Designing a minibinder for a Streptomyces DUF397 domain-containing protein

Target sequence: MAHERFHQGDGSARYEGPATVVFPDGREAAVIASLMLRLDPSTVPDFSYDRHSTWGGSLTLAGDDEVDLFDAAPGILRLPDGRVGSFMATSGPREAGCSGLGPAPFGQAWDH

Starting binder: SYLYAVILPMEGGVKGFYVNNAKDAREIFEKYKDELSVRGLKQLIGLLEWFKEDASPEEKKRLSELIKEVKKRLEELQ

Predicted starting complex, target first:
């Protein structure tokens, strides 16, 4: 079950739920994503690896596929509703850190 | 305008970097080209192609030149 929540206090957003990783060779793998969008990077601790990315988190393979998530560097993350974002996997094989490249595929404000 | 945090595979492990532009990527490649693994070189090429898609004409030229050099090194290992 997919959950996308916007946190009004700090302007961040989260996505927790299924997603698809598209590898550079076009193969796809199902994952469970736990992601955060940081809308105010000045509130991130100076020592955080993620302080220079607007979004990121973790990805875990949902099945028994023999793929290495670290090969999604770069990869495309696709959400069930079709929104996509680019990212660099930072580890693997079955659980990976996710370091966002460019806009997040979730939590975008449409208040205009 | 943002620094992207990336981790690239090396022959003996992984190493993290902050990369904004072609100059940053060139410095990483020149310093670590003998330590970057086949996987690390492929990932660096992929990242550079990502940067290139929306880069200025000047930056596209620098990225294209660097991509050619990284591909040459990758061919030497394969």
């Amino acid at each position: 079950m997919a959950h996308e929540r916007f946190h009004q206090g700090d302007g961040s957003a989260r996505y927790e739920g299924p997603a698809t990783v598209v590898f550079p060779d076009g193969r796809e793998a199902a994952v469970i994503a736990s992601l955060m969008l940081r809308l105010d990077p000045s509130t991130v601790p100076d020592f955080s690896y993620d302080r220079h990315s607007t979004w990121g988190g973790s990805l875990t393979l949902a099945g028994d596929d023999e793929v290495d998530l670290f090969d999604a560097a770069p990869g495309i993350l696709r959400l069930p509703d079709g929104r996509v974002g680019s990212f660099m996997a930072t580890s693997g094989p079955r659980e990976a850190g996710c370091s966002g490249l460019g806009p997040a595929p979730f939590g975008q404000a449409w208040d205009h | 305008s943002y620094l992207y945090a990336v981790i690239l595979p090396m022959e003996g492990g992984v190493k993290g970097f902050y990369v904004n532009n072609a100059k940053d990527a060139r410095e990483i490649f020149e310093k670590y080209k003998d330590e970057l693994s086949v996987r690390g070189l492929k990932q660096l090429i992929g990242l550079l192609e990502w940067f290139k898609e929306d880069a200025s004409p000047e930056e596209k030229k620098r990225l294209s030149e660097l991509i050619k050099e990284v591909k040459k090194r990758l061919e030497e290992l394969q």

All structures and outcomes below came from computational predictions of the binding interface, and none was measured.

The first variant combined L3I and A5R, and its predicted binding was about the same as that of the starting binder, which remained the reference for comparison. Binder Leu3 had only grazed target His52 and Ser53, and isoleucine made no lasting contact. Arg5 kept the backbone hydrogen bond from Ala5 to target Ser99, a kind of bond that needs no particular side chain.

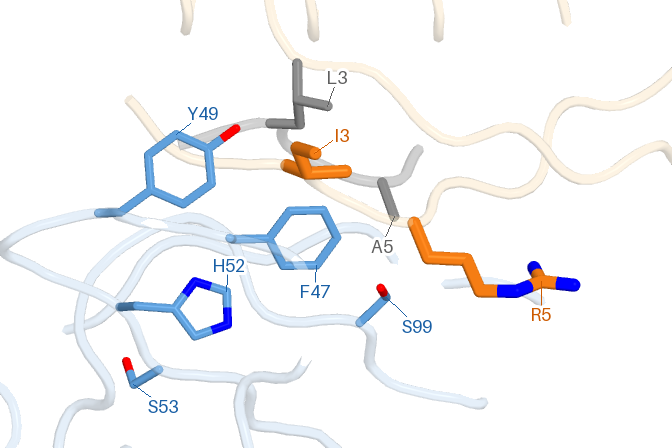
L3I and A5R near target His52, Ser53 and Ser99, with old side chains in gray, new ones in orange and target residues in blue. Only one of the repeated predictions is pictured each time, with dashes for its possible hydrogen bonds; the text goes by what most predictions agree on, which may be fewer bonds.

Q43R, S64E and K68E together were expected to strengthen the complex, and this variant became the reference. In the binder's second helix, Gln43 had hydrogen-bonded to the backbone of target Phe70 and rested against Ala73. Arginine kept both contacts, added a bond to the Ala89 backbone and lay against Phe70. Its length and multiple hydrogen-bond donors probably helped, although binder Val6, Val14 and Leu47 each lost a contact. The two glutamates lay off the interface, but their contribution was not tested separately.

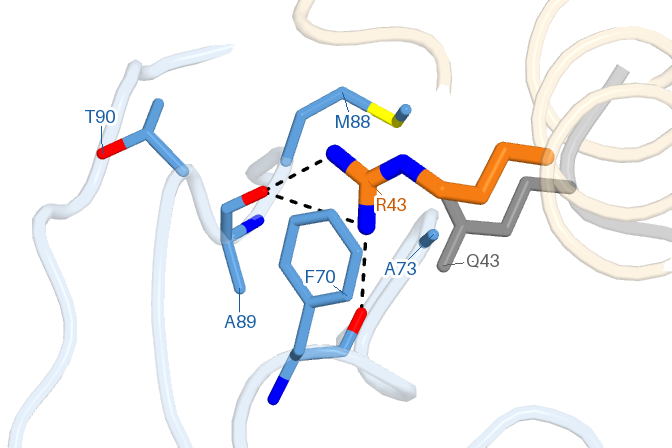
Q43R with target Phe70, Ala73, Met88 and Ala89.

The affinity predicted with Y2F, L3V and R39Y trailed far behind that of the reference, and no reliable complex emerged. Binder Tyr2 and, faintly, Leu3 had touched target His52, while Arg39 had formed salt bridges with target Asp68 and Asp71. Tyrosine cannot supply that positive charge, a plausible cause among the three changes.

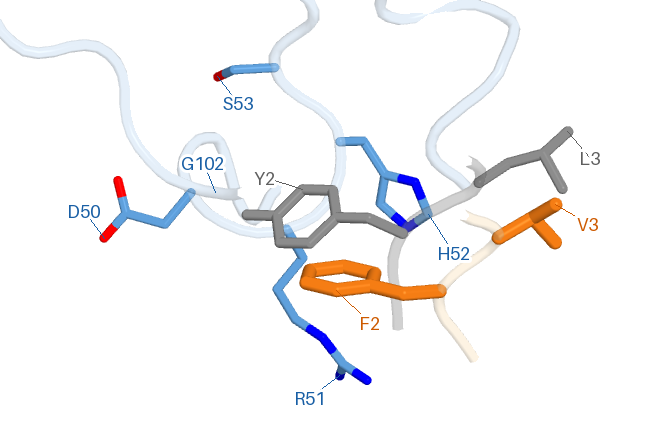
Y2F and L3V near target Arg51, His52 and Ser53.

On the prediction for Y2L, G46M and L47V, binding would be much weaker, with no dependable binding position. Besides removing the binder's ring beside target His52, this variant put a long side chain where Gly46 had skimmed target Ala73 and Pro74. Methionine may have crowded that spot, while valine, which favors helices less than leucine, may have unsettled the helix.

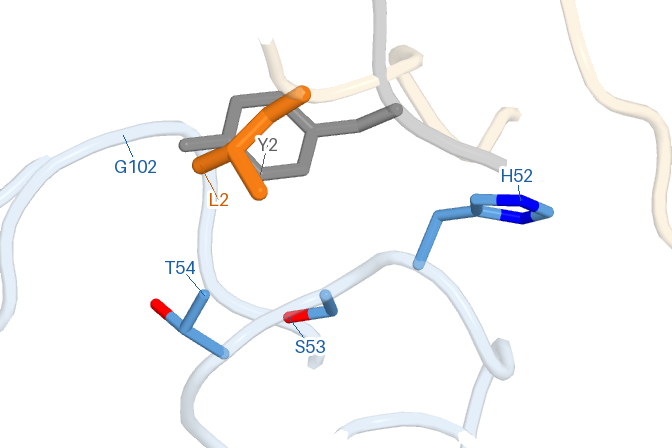
Y2L near target His52, Ser53 and Thr54.

A5N alone was expected to strengthen the complex, and it was carried into the reference. In the binder's first strand, asparagine made the same backbone hydrogen bond to target Ser99 as alanine had, so the contacts did not explain the gain.

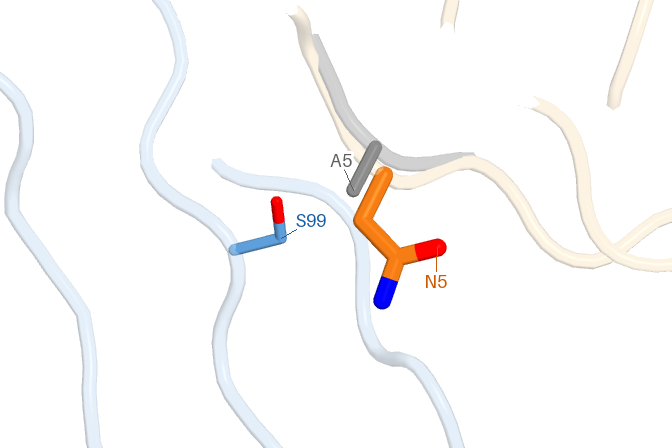
A5N beside target Ser99.

With I7P and F29Y, the computed affinity roughly equalled that of the reference, and neither replacement was kept. Proline covered target Phe70 and Thr90 as the binder's Ile7 had, suggesting that a compact nonpolar ring could do the same job. Binder position 29 stayed off the interface, and Trp50 lost its contact with target Ser86.

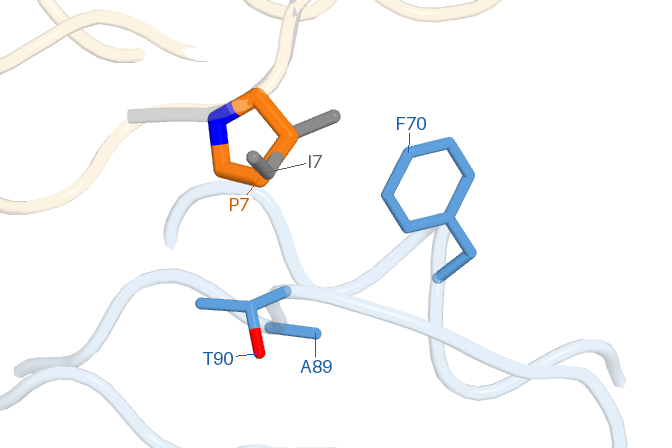
I7P with target Phe70, Ala89 and Thr90.

S1A, N20V and R43D would, on this prediction, make binding far weaker, and the binder could not be placed with confidence. Its Ser1 and Asn20 had made no regular contact, so suspicion fell on position 43. Aspartate is short and negative, and cannot donate the hydrogen bonds that arginine gave to the backbone of target Phe70 and Ala89.

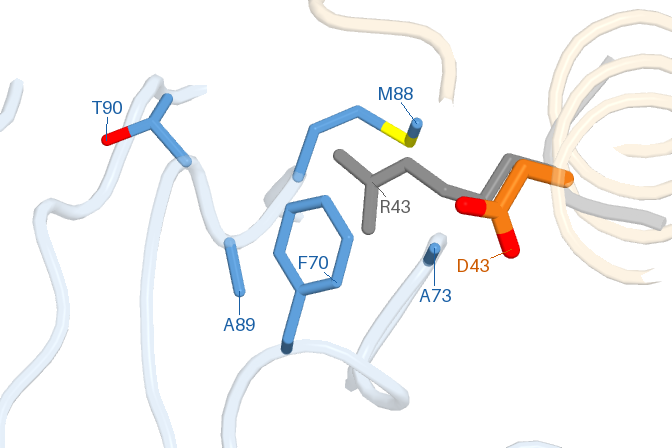
R43D, laid onto the earlier design's pose, with target Phe70, Ala73 and Ala89.

R43Q, W50M and D54E were expected to weaken the complex greatly, and they yielded no trustworthy model of it. Binder Asp54 had been off the interface, but Arg43 had held the target backbone and Trp50 had covered target Ser86, Leu101 and Gly102. Since glutamine had allowed a complex in the starting binder, trading the broad tryptophan ring for flexible methionine probably contributed.

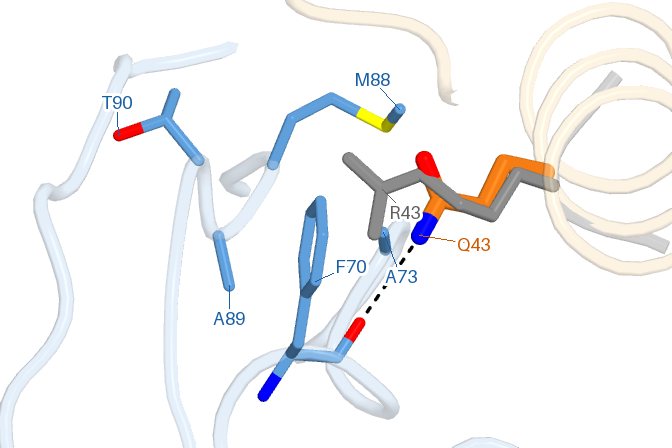
R43Q with target Phe70, Ala73 and Ala89.

The modelled affinity with F29Y and S56D about matched that of the reference, which stayed in place. Neither binder position engaged the target before or after, consistent with the small effect of an added hydroxyl and negative charge.

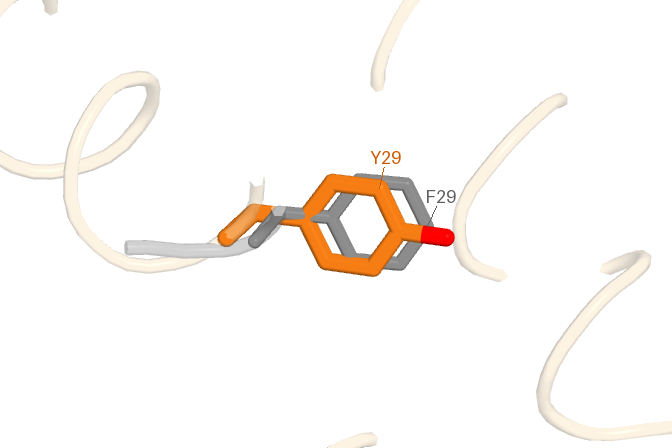
F29Y, with no target residue close enough to be drawn.

For I7F, N20E and W50F, the prediction was much weaker binding. Binder Phe7 kept target Thr90 but lost Phe70, so a larger side chain bought no extra contact. Binder Phe50 kept target Ser86 and Leu101 but lost Gly102, and position 20 remained off the interface. Either lost contact could have mattered.

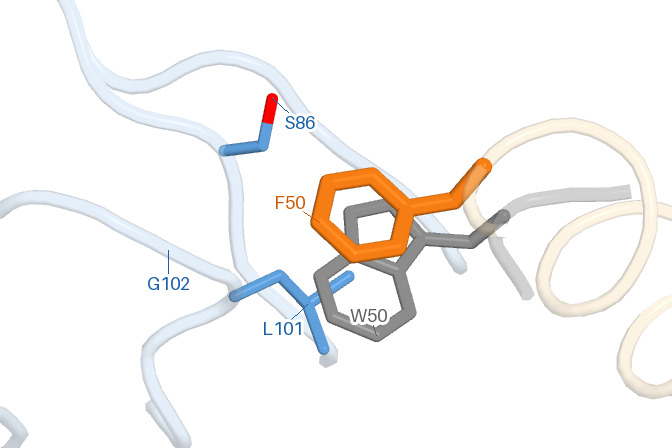
W50F with target Ser86, Leu101 and Gly102.

N21F alone was expected to weaken the complex, and it was set aside. This position in the binder's first helix did not engage the target with either side chain, so the effect was presumably indirect. Binder Tyr2 lost target Thr54 and Asn5 lost its bond to Ser99, while binder Val14 and Trp50 gained contacts with target Phe70 and Pro74, respectively.

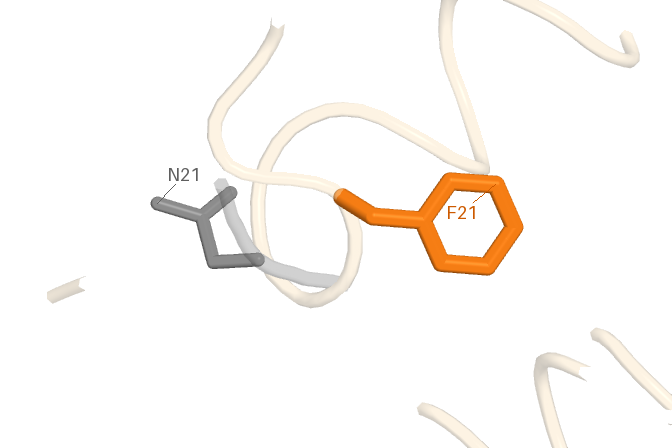
N21F, with the old binder laid onto the new pose and no target residue close enough to be drawn.

The affinity computed for W50F by itself fell far below that of the reference. Phenylalanine again reached target Ser86 and Leu101 but missed Gly102. Being aromatic was evidently not enough, and tryptophan's larger double ring probably covered this patch better. This replacement alone could have accounted for the earlier three-part loss that included it.

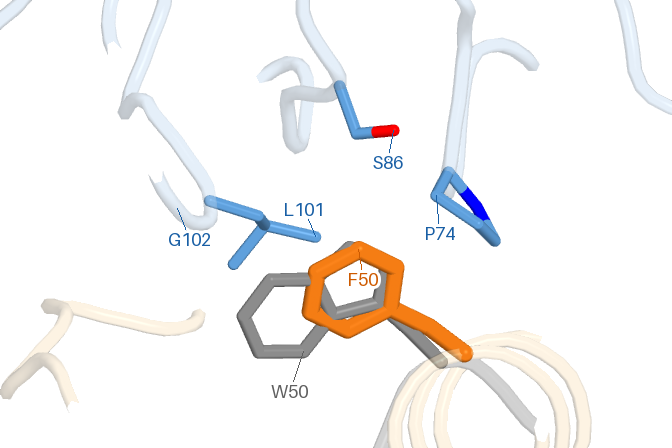
W50F with target Pro74, Ser86, Leu101 and Gly102.

On the prediction for L47I with W50F, binding would again be far weaker. Binder Ile47 met target Met88, where leucine had only brushed Pro74 and Leu101, but Phe50 now held just Leu101. The binder's contacts with target Thr54 and Ser99 also disappeared. The new hydrophobic contact did not appear to compensate for the missing tryptophan.

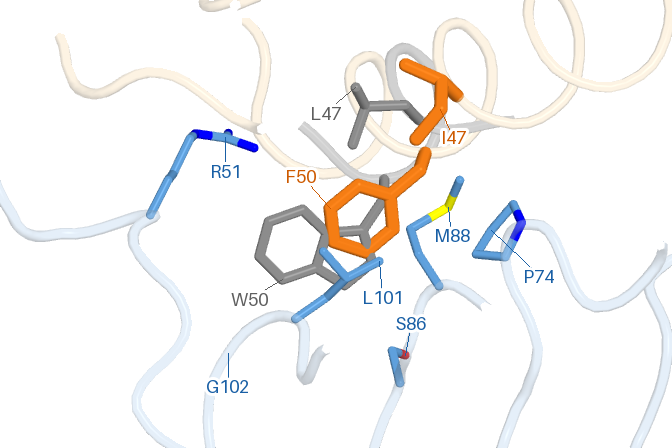
W50F and L47I with target Ser86, Met88, Leu101 and Gly102.

R43K alone was expected to weaken the complex severely, leaving no credible binding arrangement. Lysine preserved the positive charge, so charge alone was insufficient. Arginine's flat guanidinium group spreads its donors over three nitrogens, and lysine's single amino group probably could not bridge the backbone of target Phe70 and Ala89 in the same way.

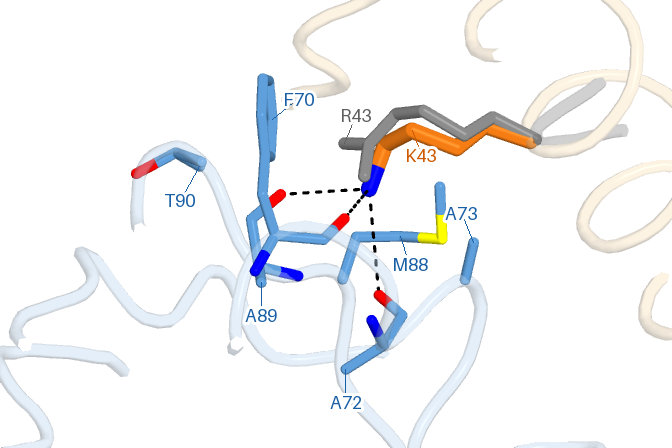
R43K with target Phe70, Ala73, Met88 and Ala89.

With Y2F, I7L and W50F, the predicted affinity lagged far behind that of the reference. The binder's ring at position 2 moved from target Thr54 to His52, Leu7 lost target Phe70, and Phe50 missed target Gly102. The backbone bond to target Ser99 also went. Because W50F had been so costly alone, little could be concluded about the other two replacements.

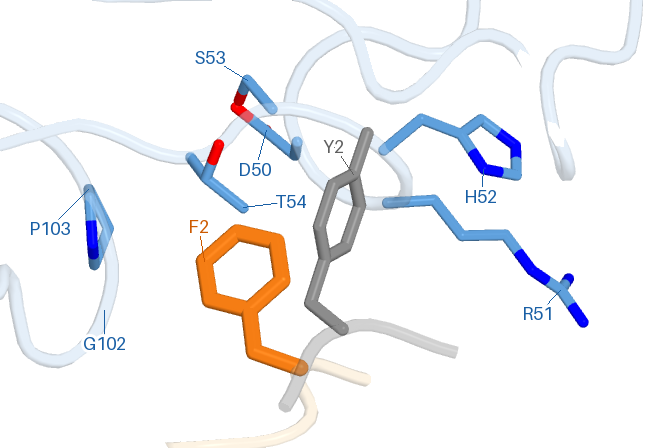
Y2F near target His52, Ser53 and Thr54.

I7P and N21F together would, on this prediction, make binding stronger, and this variant became the reference. Binder Pro7 retained target Phe70 and Thr90, while Phe21 stayed off the interface. Binder Val6, Val14 and Leu47 gained contacts with target Met88, Phe70 and Ala73, respectively, though Asn5 lost its bond to Ser99 and Arg39 no longer lay against Phe70. I7P had been neutral alongside F29Y, and N21F unfavorable alone, so the gain seemed to depend on the pairing, perhaps through a subtle reseating of the binder.

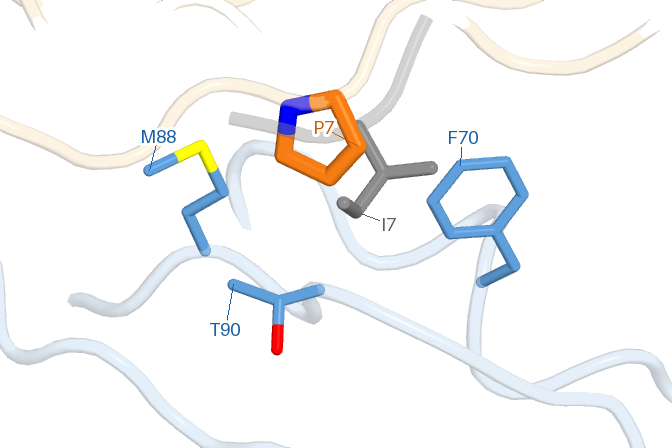
I7P with target Phe70, Met88 and Thr90.

L3I and R43Q were expected to weaken the complex substantially, and the binder shifted on the target. Its Leu3 had by now come to rest against target Asp50, with a backbone hydrogen bond to Arg51, and isoleucine kept neither contact. Binder Gln43 retained the Phe70 backbone bond and the Ala73 contact but lost target Ala89 and Met88. The bond to target Ser99 returned, apparently without making up for these losses, and either replacement could have contributed.

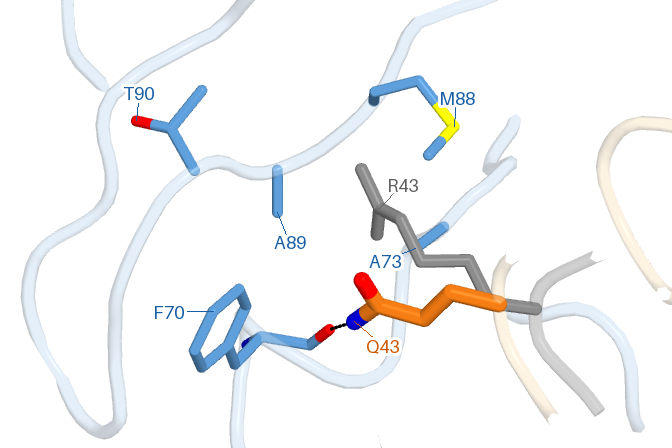
R43Q with target Phe70, Ala73, Met88 and Ala89.

The affinity modelled for Y2N, L3I and L47D trailed the reference by a wide margin, and no convincing complex formed. Binder Tyr2 had lain against target Arg51 and Thr54, Leu3 against Asp50, and Leu47 against Ala73 and Met88. Burying aspartate's charge against those last two nonpolar residues would probably be costly, although the loop replacements may have shared the blame.

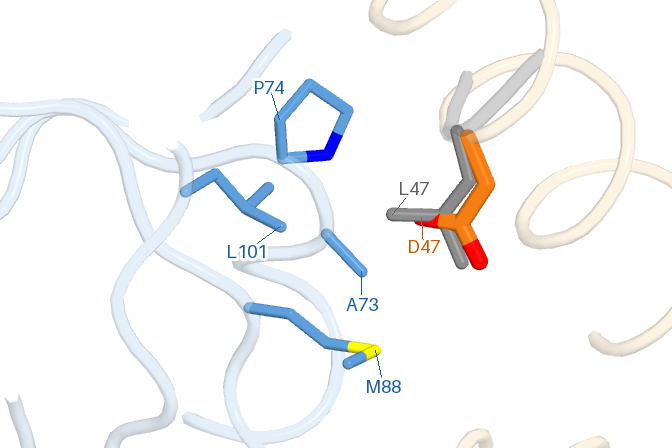
L47D, laid onto the earlier design's pose, with target Ala73, Pro74, Met88 and Leu101.

The best design overall carried A5N, I7P, N21F, Q43R, S64E and K68E. It had a confidently modelled interface and was predicted to bind far better than the starting binder.

Final binder: SYLYNVPLPMEGGVKGFYVNFAKDAREIFEKYKDELSVRGLKRLIGLLEWFKEDASPEEKKRLEELIEEVKKRLEELQ

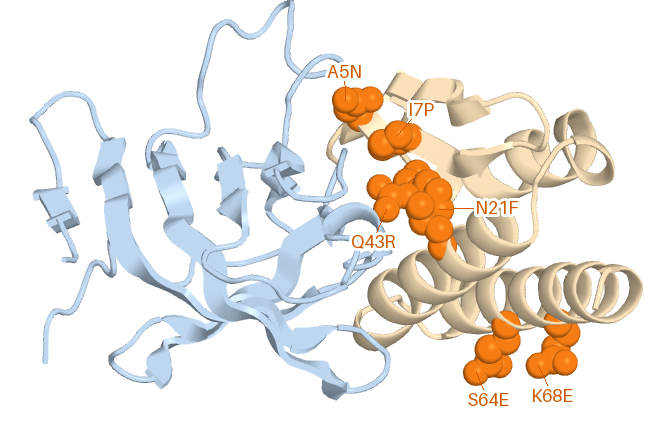
The whole final complex, with the target in pale blue, the binder in pale orange and side chains that differ from the start as orange spheres.

The predictions most clearly favored two binder residues: Arg43, bridging the backbone of target Phe70 and Ala89, and Trp50, covering target Pro74, Ser86, Leu101 and Gly102 and hydrogen-bonding to Ser86. Even the conservative substitutes lysine and phenylalanine were strongly disfavored. With less direct evidence, they favored a positive residue at binder position 39 facing target Asp68 and Asp71, and a nonpolar one at 47 against Ala73 and Met88.

In the favored model, compact nonpolar binder residues at 6, 7, 9 and 14 covered target Phe70, Met88 and Thr90. Binder Tyr2, Leu3, Tyr4 and Tyr18 engaged the target loop from Asp50 to Thr54, with Tyr4 also reaching Met88 and Leu101. The predictions favored retaining these residues and judging Pro7 and Phe21 as a pair, and they cautioned against bulk at binder position 46 and negative charge at 43 or 47, though those changes were only tried in combination.